Interviewer: A loop tryptophan stands out at this site on our target, an NADP-dependent oxidoreductase domain-containing protein.

The target sequence is: MRMAELPSGEEVAAMGQGTWHMGENRSSREEEIRALQVGLDLGLTLIDTAEMYAQGEAERLTGEAITGRRDEVFLVTKVLPHHATLEGTVAACEQSLRRLGTDRIDLYLLHWRGRVPLEETLSAFDRLTASGRVRHWGVSNFDAGDMADLVALAGGQAVQADQILYNLCRRGCEFDLAPWCHDRGIPIMAYSPVEQGRLLGHPAIRGVAERHDATPAQVALAWTLRDDGVIAIPKASNASHVQENHAALEIRLAEEDLLVLDTAFPPPRAGRPLEML

The starting 69-residue minibinder is: MTKEEYEEIFDRAEKEYRELMASKGKEPTDMELMRYLMKKFEDLLELVGSSDAEKLEKVYTKFANRFFP

Modelled complex:
């Protein structure tokens, strides 16, 4: 299993399992649980969820999937910004722990920056880590300016990750945010690494995929993971897609492949607003 | 209010904001739109108090889920 290192020195799987849109449909629930369990069997031990997903049902589904296997899992969940006051974050964390059926979260993220001053949220994270309910904390959807504001605050240097949209056609973070994080050992957690399939028809991706006897989705995922300091969180709602994602870890993109992809999907030339889906 | 009525309020707010920005020759960024909807949510939450708060939050987070996986 390919590993990524957190600023704390802890190593985690560089490919995890996303749960966005899991738990929305009763008829899919058993299949989604099985997909997560197959992912664990393959070593995809980072599972990313959030209190927001399916109104808490994604967390409940995750909790079922990891029953009896909690110690194998690096569990990531997120607090909504309007809950992220000192007392609100603690309460939200306790509700997430209840839904997940566990006494600890490995990485707790502020889902995006809202109106609550970051100082309050940091105070909550300090309380949660001191009590052992949270091992690490981080952020999501923070741009370079947001990160600079964060690390300027007392305790802010303890941030362990920034989770953002990052894929072949969403490279804006490479201009400032990604280098900034890299210089500080803070991994980027890349959500939607295959752009929900939109980019898979592109001739450049298909050509590279043919050379590797792989799918276009596997090439896109391998590209996202091409350099150290990125954790990819592809979603797979069935075991077949989990196995396909896992197999992408075997792909070694050559310099020629990267040049073809850079030509088709050029890196950013200027700063841009953080991209959203 | 029903869930559907709250959904209409947020749909209208989004449409109004995009029209306002278009009148200035602009397309809003996703973050600008989201800040506008967050303010709408907070204003409504204060108005309804505890009676509809859970329902309102569920509707708002459905819209937020479009932007923040």
């Amino acid at each position: 299993m390919r590993m990524a290192e957190l600023p704390s020195g802890e190593e985690v799987a560089a490919m995890g399992q996303g749960t966005w849109h899991m738990g929305e449909n009763r008829s899919s629930r058993e299949e989604e649980i099985r997909a997560l369990q197959v992912g664990l069997d393959l070593g995809l031990t980072l599972i990313d969820t959030a209190e927001m997903y399916a109104q808490g049902e994604a967390e409940r589904l995750t909790g079922e999937a990891i029953t009896g296997r909690r110690d194998e899992v690096f569990l990531v969940t997120k607090v909504l910004p309007h809950h992220a006051t000192l007392e609100g974050t603690v309460a939200a964390c306790e509700q997430s722990l209840r839904r997940l059926g566990t006494d600890r979260i490995d990485l707790y993220l502020l889902h995006w920056r809202g109106r609550v001053p970051l100082e309050e949220t940091l105070s909550a994270f300090d309380r949660l880590t001191a009590s052992g309910r949270v091992r690490h904390w981080g952020v999501s959807n923070f741009d370079a300016g947001d990160m600079a504001d964060l690390v300027a605050l007392a305790g802010g240097q303890a941030v362990q990750a920034d989770q953002i949209l990052y894929n072949l056609c969403r490279r804006g973070c490479e201009f400032d945010l990604a280098p900034w994080c890299h210089d500080r050992g803070i991994p980027i957690m890349a959500y939607s690494p295959v752009e929900q399939g939109r980019l898979l028809g592109h001739p450049a991706i298909r050509g590279v995929a043919e050379r590797h006897d792989a799918t276009p989705a596997q090439v896109a995922l391998a590209w996202t993971l091409r350099d150290d300091g990125v954790i990819a969180i592809p979603k797979a709602s069935n075991a077949s897609h989990v196995q396909e994602n896992h197999a992408a870890l075997e792909i070694r993109l050559a310099e020629e492949d990267l040049l073809v992809l850079d030509t088709a999907f050029p890196p950013p030339r200027a700063g841009r607003p953080l991209e959203m889906l | 209010m029903t869930k559907e009525e709250y959904e209409e309020i947020f749909d209208r707010a989004e449409k109004e904001y995009r029209e306002l920005m278009a009148s200035k020759g602009k397309e809003p960024t996703d973050m600008e739109l989201m800040r506008y909807l967050m303010k709408k949510f907070e204003d409504l939450l204060e108005l309804v108090g505890s009676s509809d708060a859970e329902k309102l939050e569920k509707v708002y987070t459905k819209f937020a889920n479009r932007f923040f996986p």

What kind of evidence do we have?

Designer: Every structure and outcome here is computed by a predictive model, with no binding measured. Mutated positions belong to the binder, and the partners they touch to the target.

Interviewer: Round one combines p.Met31Arg, p.Met38Gln, p.Thr61Ile and p.Phe67Tyr. What do the original residues touch?

Designer: Met31 meets Met276, Met38 meets Trp112, and Phe67 grazes Tyr191, Met276 and Leu277. Thr61 contacts the target's Met52 and Leu80 and hydrogen-bonds to its Gln55. Predicted affinity rises, making this the baseline. Arg31 forms salt bridges with Asp143 and Asp146, Gln38 lies against His82 and Arg115, Ile61 keeps only the nonpolar contacts, and Tyr67 stays peripheral. Charge pairing and hydrophobic fit may both contribute.

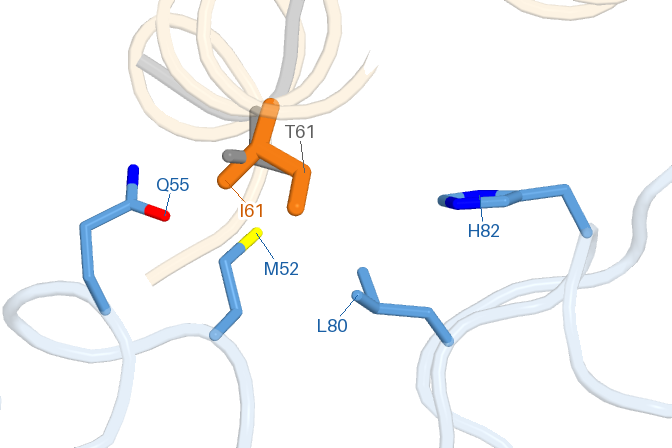
Here p.Thr61Ile appears with the old side chain gray, the new orange, and target Met52, Gln55, Leu80 and His82 blue. Throughout, dashed lines are the polar contacts of just the one model drawn; the text counts only contacts that most of the models share.

Interviewer: What about p.Glu57Asp, in helix 3?

Designer: Glu57 hydrogen-bonds to His82 and His83. This lone mutation is predicted to be beneficial and is kept. Asp57 retains both bonds and also rests against His83, suggesting that the shorter acid fits the histidine pair more snugly.

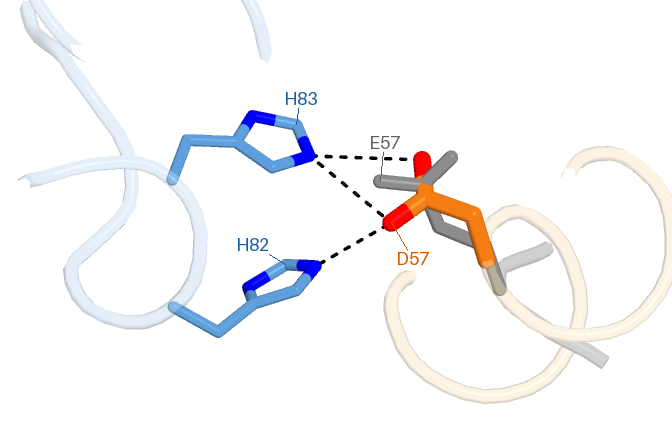
The mutation p.Glu57Asp is shown beside target His82 and His83.

Interviewer: And p.Tyr60Leu with p.Tyr67Leu?

Designer: Tyr60 leans on His82, while Tyr67 skims Met276 and Leu277. Predicted affinity falls, so both tyrosines stay. Leu60 still reaches His82, and Leu67 grazes Leu277. Perhaps a ring suits the histidine better, but the contacts explain little.

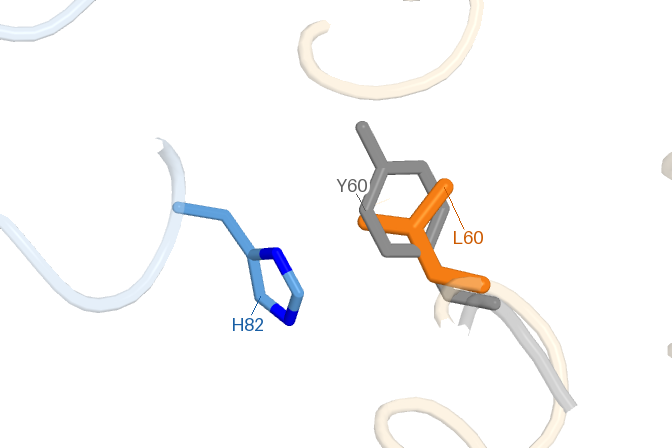
Target His82 is drawn with p.Tyr60Leu.

Interviewer: Round four pairs p.Arg35Tyr with p.Phe68Thr.

Designer: Arg35 bonds to the Gly114 backbone and sits against the similarly charged Arg115. Phe68, in the terminal loop, touches Trp112, Asn141 and Met276. The predicted effect is positive, and both join the baseline. Tyr35 hydrogen-bonds to Arg115, and Thr68 to Tyr191 and the Met276 backbone. Reduced repulsion, the new bonds or both could be responsible.

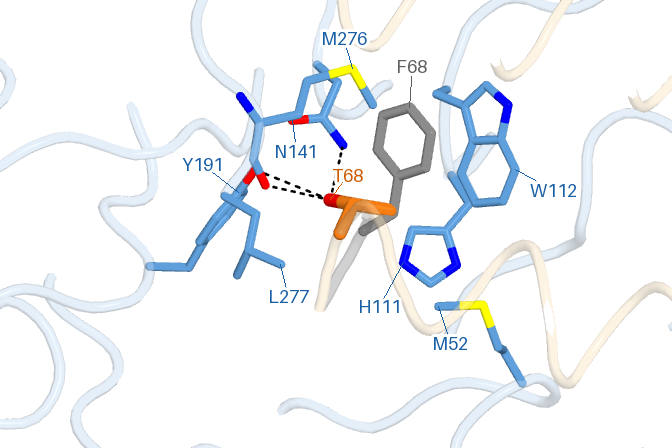
This view shows p.Phe68Thr among target Trp112, Asn141, Tyr191 and Met276.

Interviewer: How do p.Tyr35Arg, p.Gln38Tyr and p.Glu42Asp fare?

Designer: All three originals, on helix 2, engage Arg115: Tyr35 by a hydrogen bond, Gln38 by one to its backbone, and Glu42 by a salt bridge. Predicted affinity is far lower, and the baseline stands. Arg35 finds no stable partner, Tyr38 lacks the backbone bond, and Asp42 keeps the bridge. Dismantling those hydrogen bonds is a plausible cause.

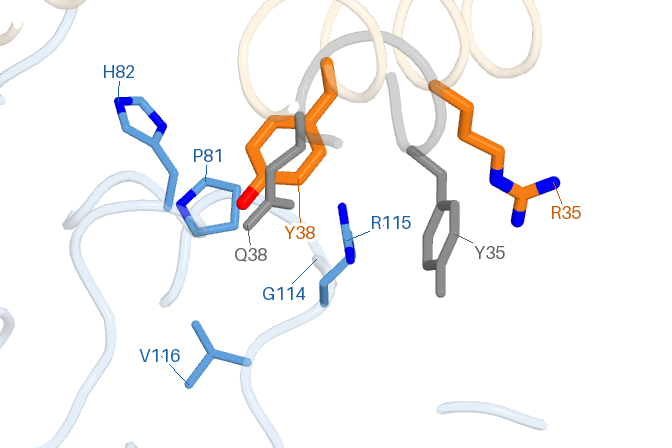
Both p.Gln38Tyr and p.Tyr35Arg appear with target His82, Gly114 and Arg115.

Interviewer: Next come p.Phe41Ser and p.Ile61His.

Designer: Phe41 contacts His82, and Ile61 nestles among the target's Met52, Gln55 and Leu80. The pair is far inferior by the score and is dropped. The binder cannot be placed reliably, so its new contacts are unknown. Making two hydrophobic residues polar may undermine the interface or the fold.

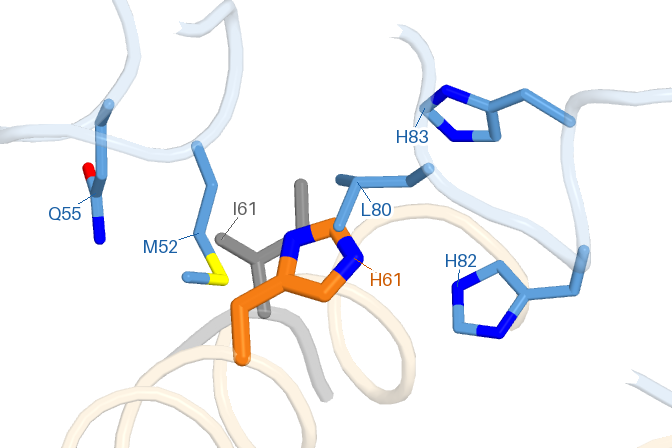
Target Met52, Gln55 and Leu80 accompany p.Ile61His.

Interviewer: What happens with p.Phe41Tyr and p.Asn65Ser?

Designer: Phe41 again starts against His82, while Asn65 hydrogen-bonds to the target's Trp20 and touches its Met52. Predicted affinity is higher, giving a new baseline. Tyr41 keeps His82, Ser65 keeps only Met52, and the binder's Ile61 now reaches His82. The helices may settle more closely, though neither mutation can be credited alone.

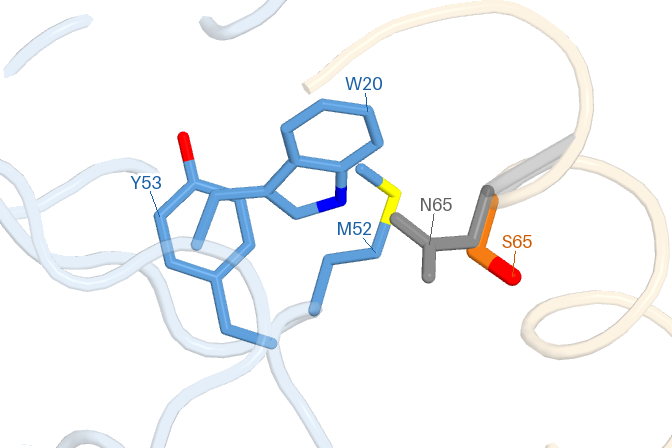
The close-up shows p.Asn65Ser near target Trp20, Met52 and Tyr53.

Interviewer: Round eight brings p.Lys39Arg and p.Thr68Leu.

Designer: Lys39 lies against Arg115, and Thr68 bonds to Tyr191 and the Met276 backbone. The predicted effect is negative, so neither is kept. Arg39 preserves the like-charge pairing. Leu68 still touches Trp112 and Met276 but has no hydroxyl for those bonds, which probably matters.

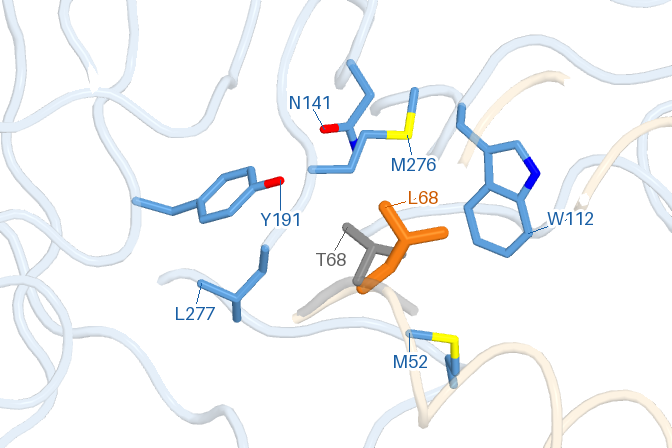
Here p.Thr68Leu is drawn with target Trp112, Tyr191 and Met276.

Interviewer: And p.Lys39Gln, p.Tyr41Phe and p.Ala64Phe together?

Designer: The originals touch Arg115, His82 and Trp112, respectively. This set is predicted to be deleterious and is discarded. Gln39 nearly loses Arg115, while both phenylalanines keep their predecessors' partners. Phe64 might be too bulky beside the tryptophan, but the contacts single out no cause.

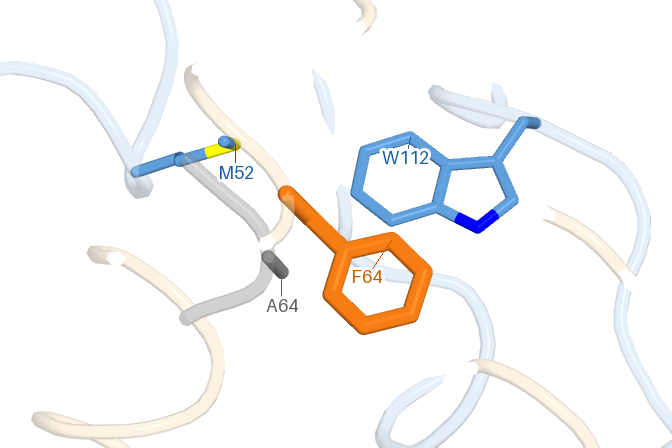
Target Met52 and Trp112 are shown with p.Ala64Phe.

Interviewer: What of p.Met34Ala with p.Glu42Asp?

Designer: Met34 rests on Trp112, and Glu42 pairs with Arg115. The combination is predicted to be neutral, leaving the baseline in place. Both shorter residues maintain those interactions, which suggests that Asp42 is not the main problem in round five.

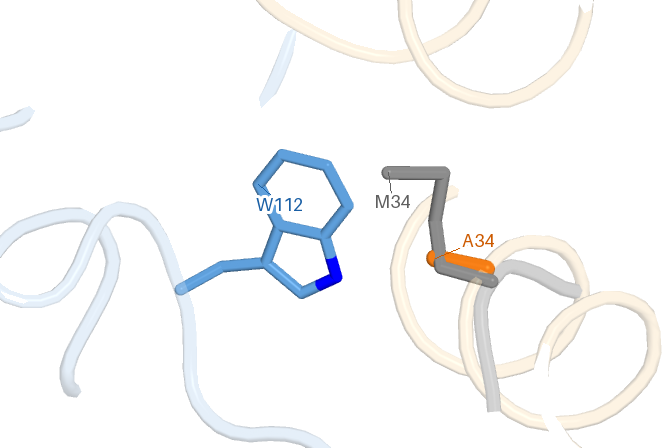
The mutation p.Met34Ala appears beside target Trp112.

Interviewer: Round eleven has p.Tyr35Arg, p.Gln38Asp, p.Lys39Arg and p.Tyr67Arg.

Designer: Tyr35, Gln38 and Lys39 surround Arg115, while Tyr67 brushes Met276 and Leu277. Predicted affinity falls, and the baseline holds. Arg35 only grazes Arg115, and Asp38 loses both His82 and the bond to the Arg115 backbone. Contacts at 39 and 67 hardly change, so a looser hold on that target loop seems the likelier cause.

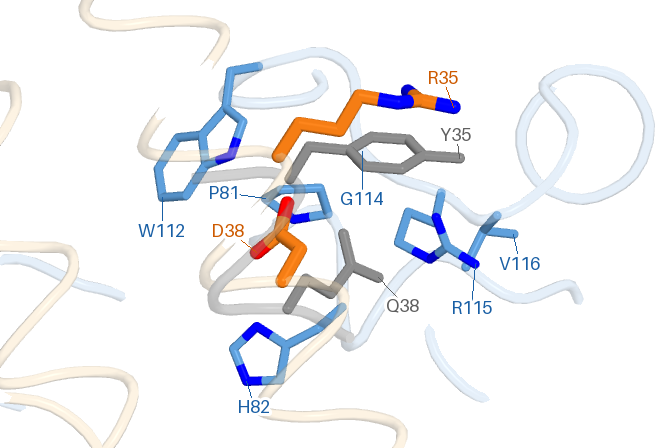
Target His82, Gly114 and Arg115 are drawn with p.Gln38Asp and p.Tyr35Arg.

Interviewer: How about p.Glu42Val, p.Lys58Ala and p.Ile61Val?

Designer: Glu42 bridges to Arg115, Lys58 makes a backbone hydrogen bond with target Gln55, and Ile61 spans Met52, Gln55, Leu80 and His82. The variant is inferior by the score and is set aside. Val42 has no lasting contact, Ala58 scarcely reaches Gln55, and Val61 keeps only Met52 and Leu80. Lost charge pairing and thinner packing could each contribute.

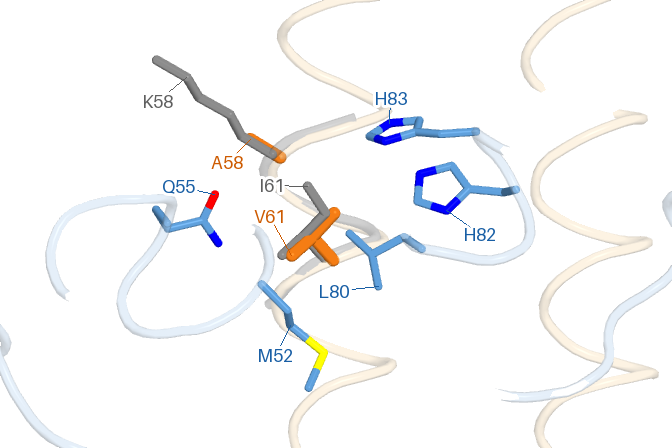
This view places p.Ile61Val and p.Lys58Ala beside target Met52, Gln55, Leu80 and His82.

Interviewer: What follows from p.Thr29Met and p.Ala64Gly?

Designer: Thr29, in a loop, touches Pro273, and Ala64 touches Trp112. Predicted affinity is lower, so neither carries forward. Met29 retains Pro273, but Gly64 hardly meets Trp112. Glycine may cost both hydrophobic contact and helix stability.

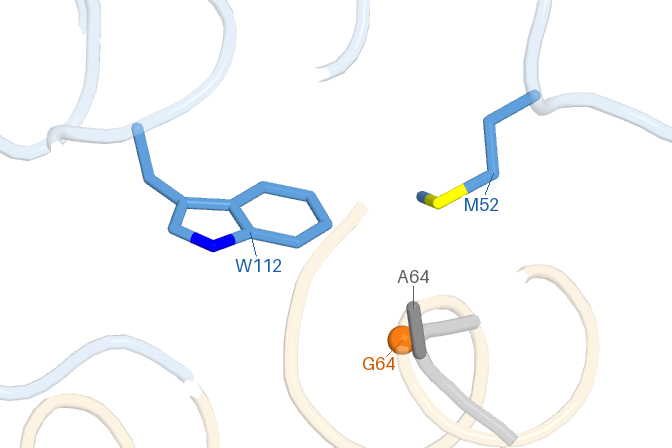
Here p.Ala64Gly appears with target Met52 and Trp112.

Interviewer: Round fourteen combines p.Asp30Trp, p.Tyr41Gln and p.Thr68Phe.

Designer: Asp30 and Thr68 both bond to the Met276 backbone, Thr68 also bonds to Tyr191, and Tyr41 leans on His82. The predicted effect is negative, and the baseline stays. Trp30 and Phe68 each contact Trp112, Asn141 and Met276, but the threonine's bonds vanish and Gln41 merely skims His82. The added bulk apparently fails to compensate.

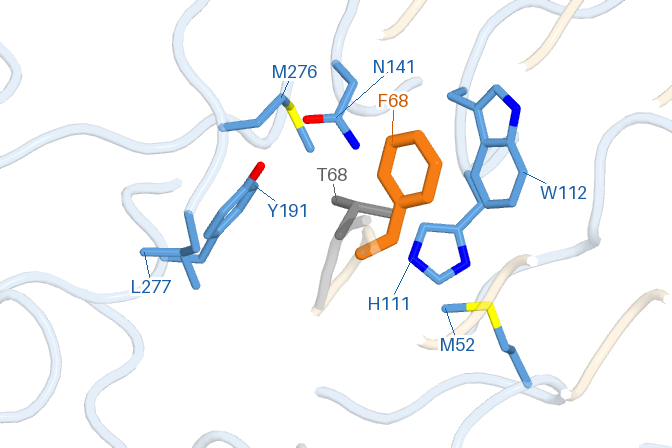
Target Trp112, Asn141, Tyr191 and Met276 accompany p.Thr68Phe.

Interviewer: And p.Asp30Ala, p.Met34Leu and p.Ala64Ile?

Designer: Asp30 bonds to the Met276 backbone, while Met34 and Ala64 rest on Trp112. Predicted affinity rises, and all three are kept. Ala30 touches Met276 without the bond, Leu34 spans Trp112 and Met276, and Ile64 stays against Trp112. Improved nonpolar fit may outweigh the polar losses, which include binder Arg31's bridge to Asp143 and binder Tyr35's bond to Arg115.

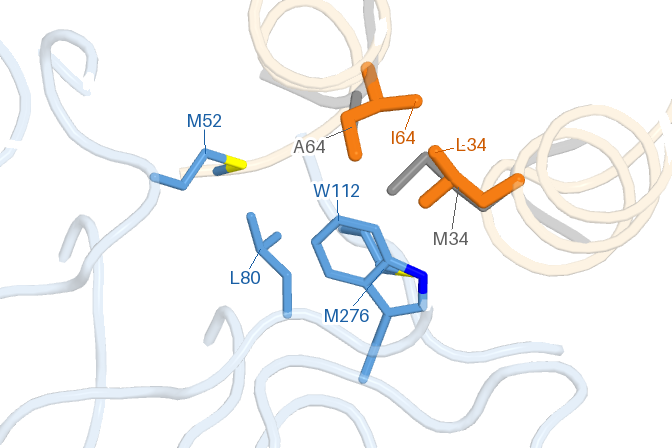
Both p.Ala64Ile and p.Met34Leu are shown with target Met52, Leu80, Trp112 and Met276.

Interviewer: Which design is best overall?

Designer: That one, which is far superior to the start by the score and has a confidently predicted interface. It carries Ala30, Arg31, Leu34, Tyr35, Gln38, Tyr41, Asp57, Ile61, Ile64, Ser65, Tyr67 and Thr68.

Its sequence is: MTKEEYEEIFDRAEKEYRELMASKGKEPTARELLYYLQKKYEDLLELVGSSDAEKLDKVYIKFISRYTP

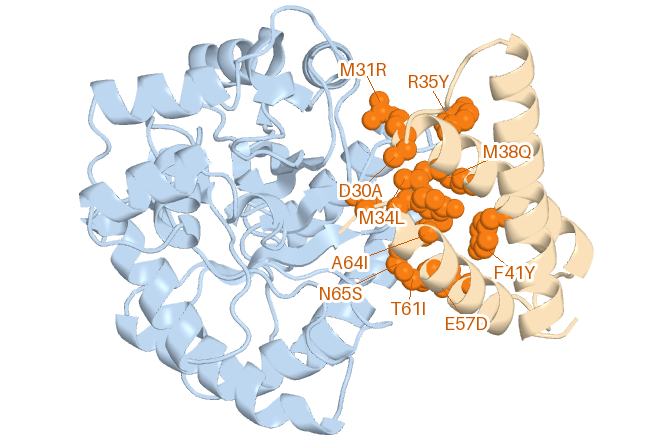
The final complex shows the target in pale blue and the binder in pale orange, with side chains changed from the start as orange spheres.

Interviewer: So what does this target want from a binder?

Designer: The predictions favor medium-sized aliphatic residues on its nonpolar surfaces: binder Leu34 and Ile64 against Trp112, and Ile61 against Met52 and Leu80. At the target's histidines, they favor tyrosines at 41 and 60 and aspartate at 57, the only mutation isolated. Around Arg115, they prefer Tyr35, Gln38 and an acid at 42. Binder Arg31 complements Asp146, and Thr68 offers a small hydrogen-bonding side chain beside Tyr191 and Met276.

With the caution that these mutations come in groups, the predictions disfavor arginine at 35, losing the rings at 41 or 60, histidine or valine at 61, glycine or phenylalanine at 64, and large nonpolar residues at 68.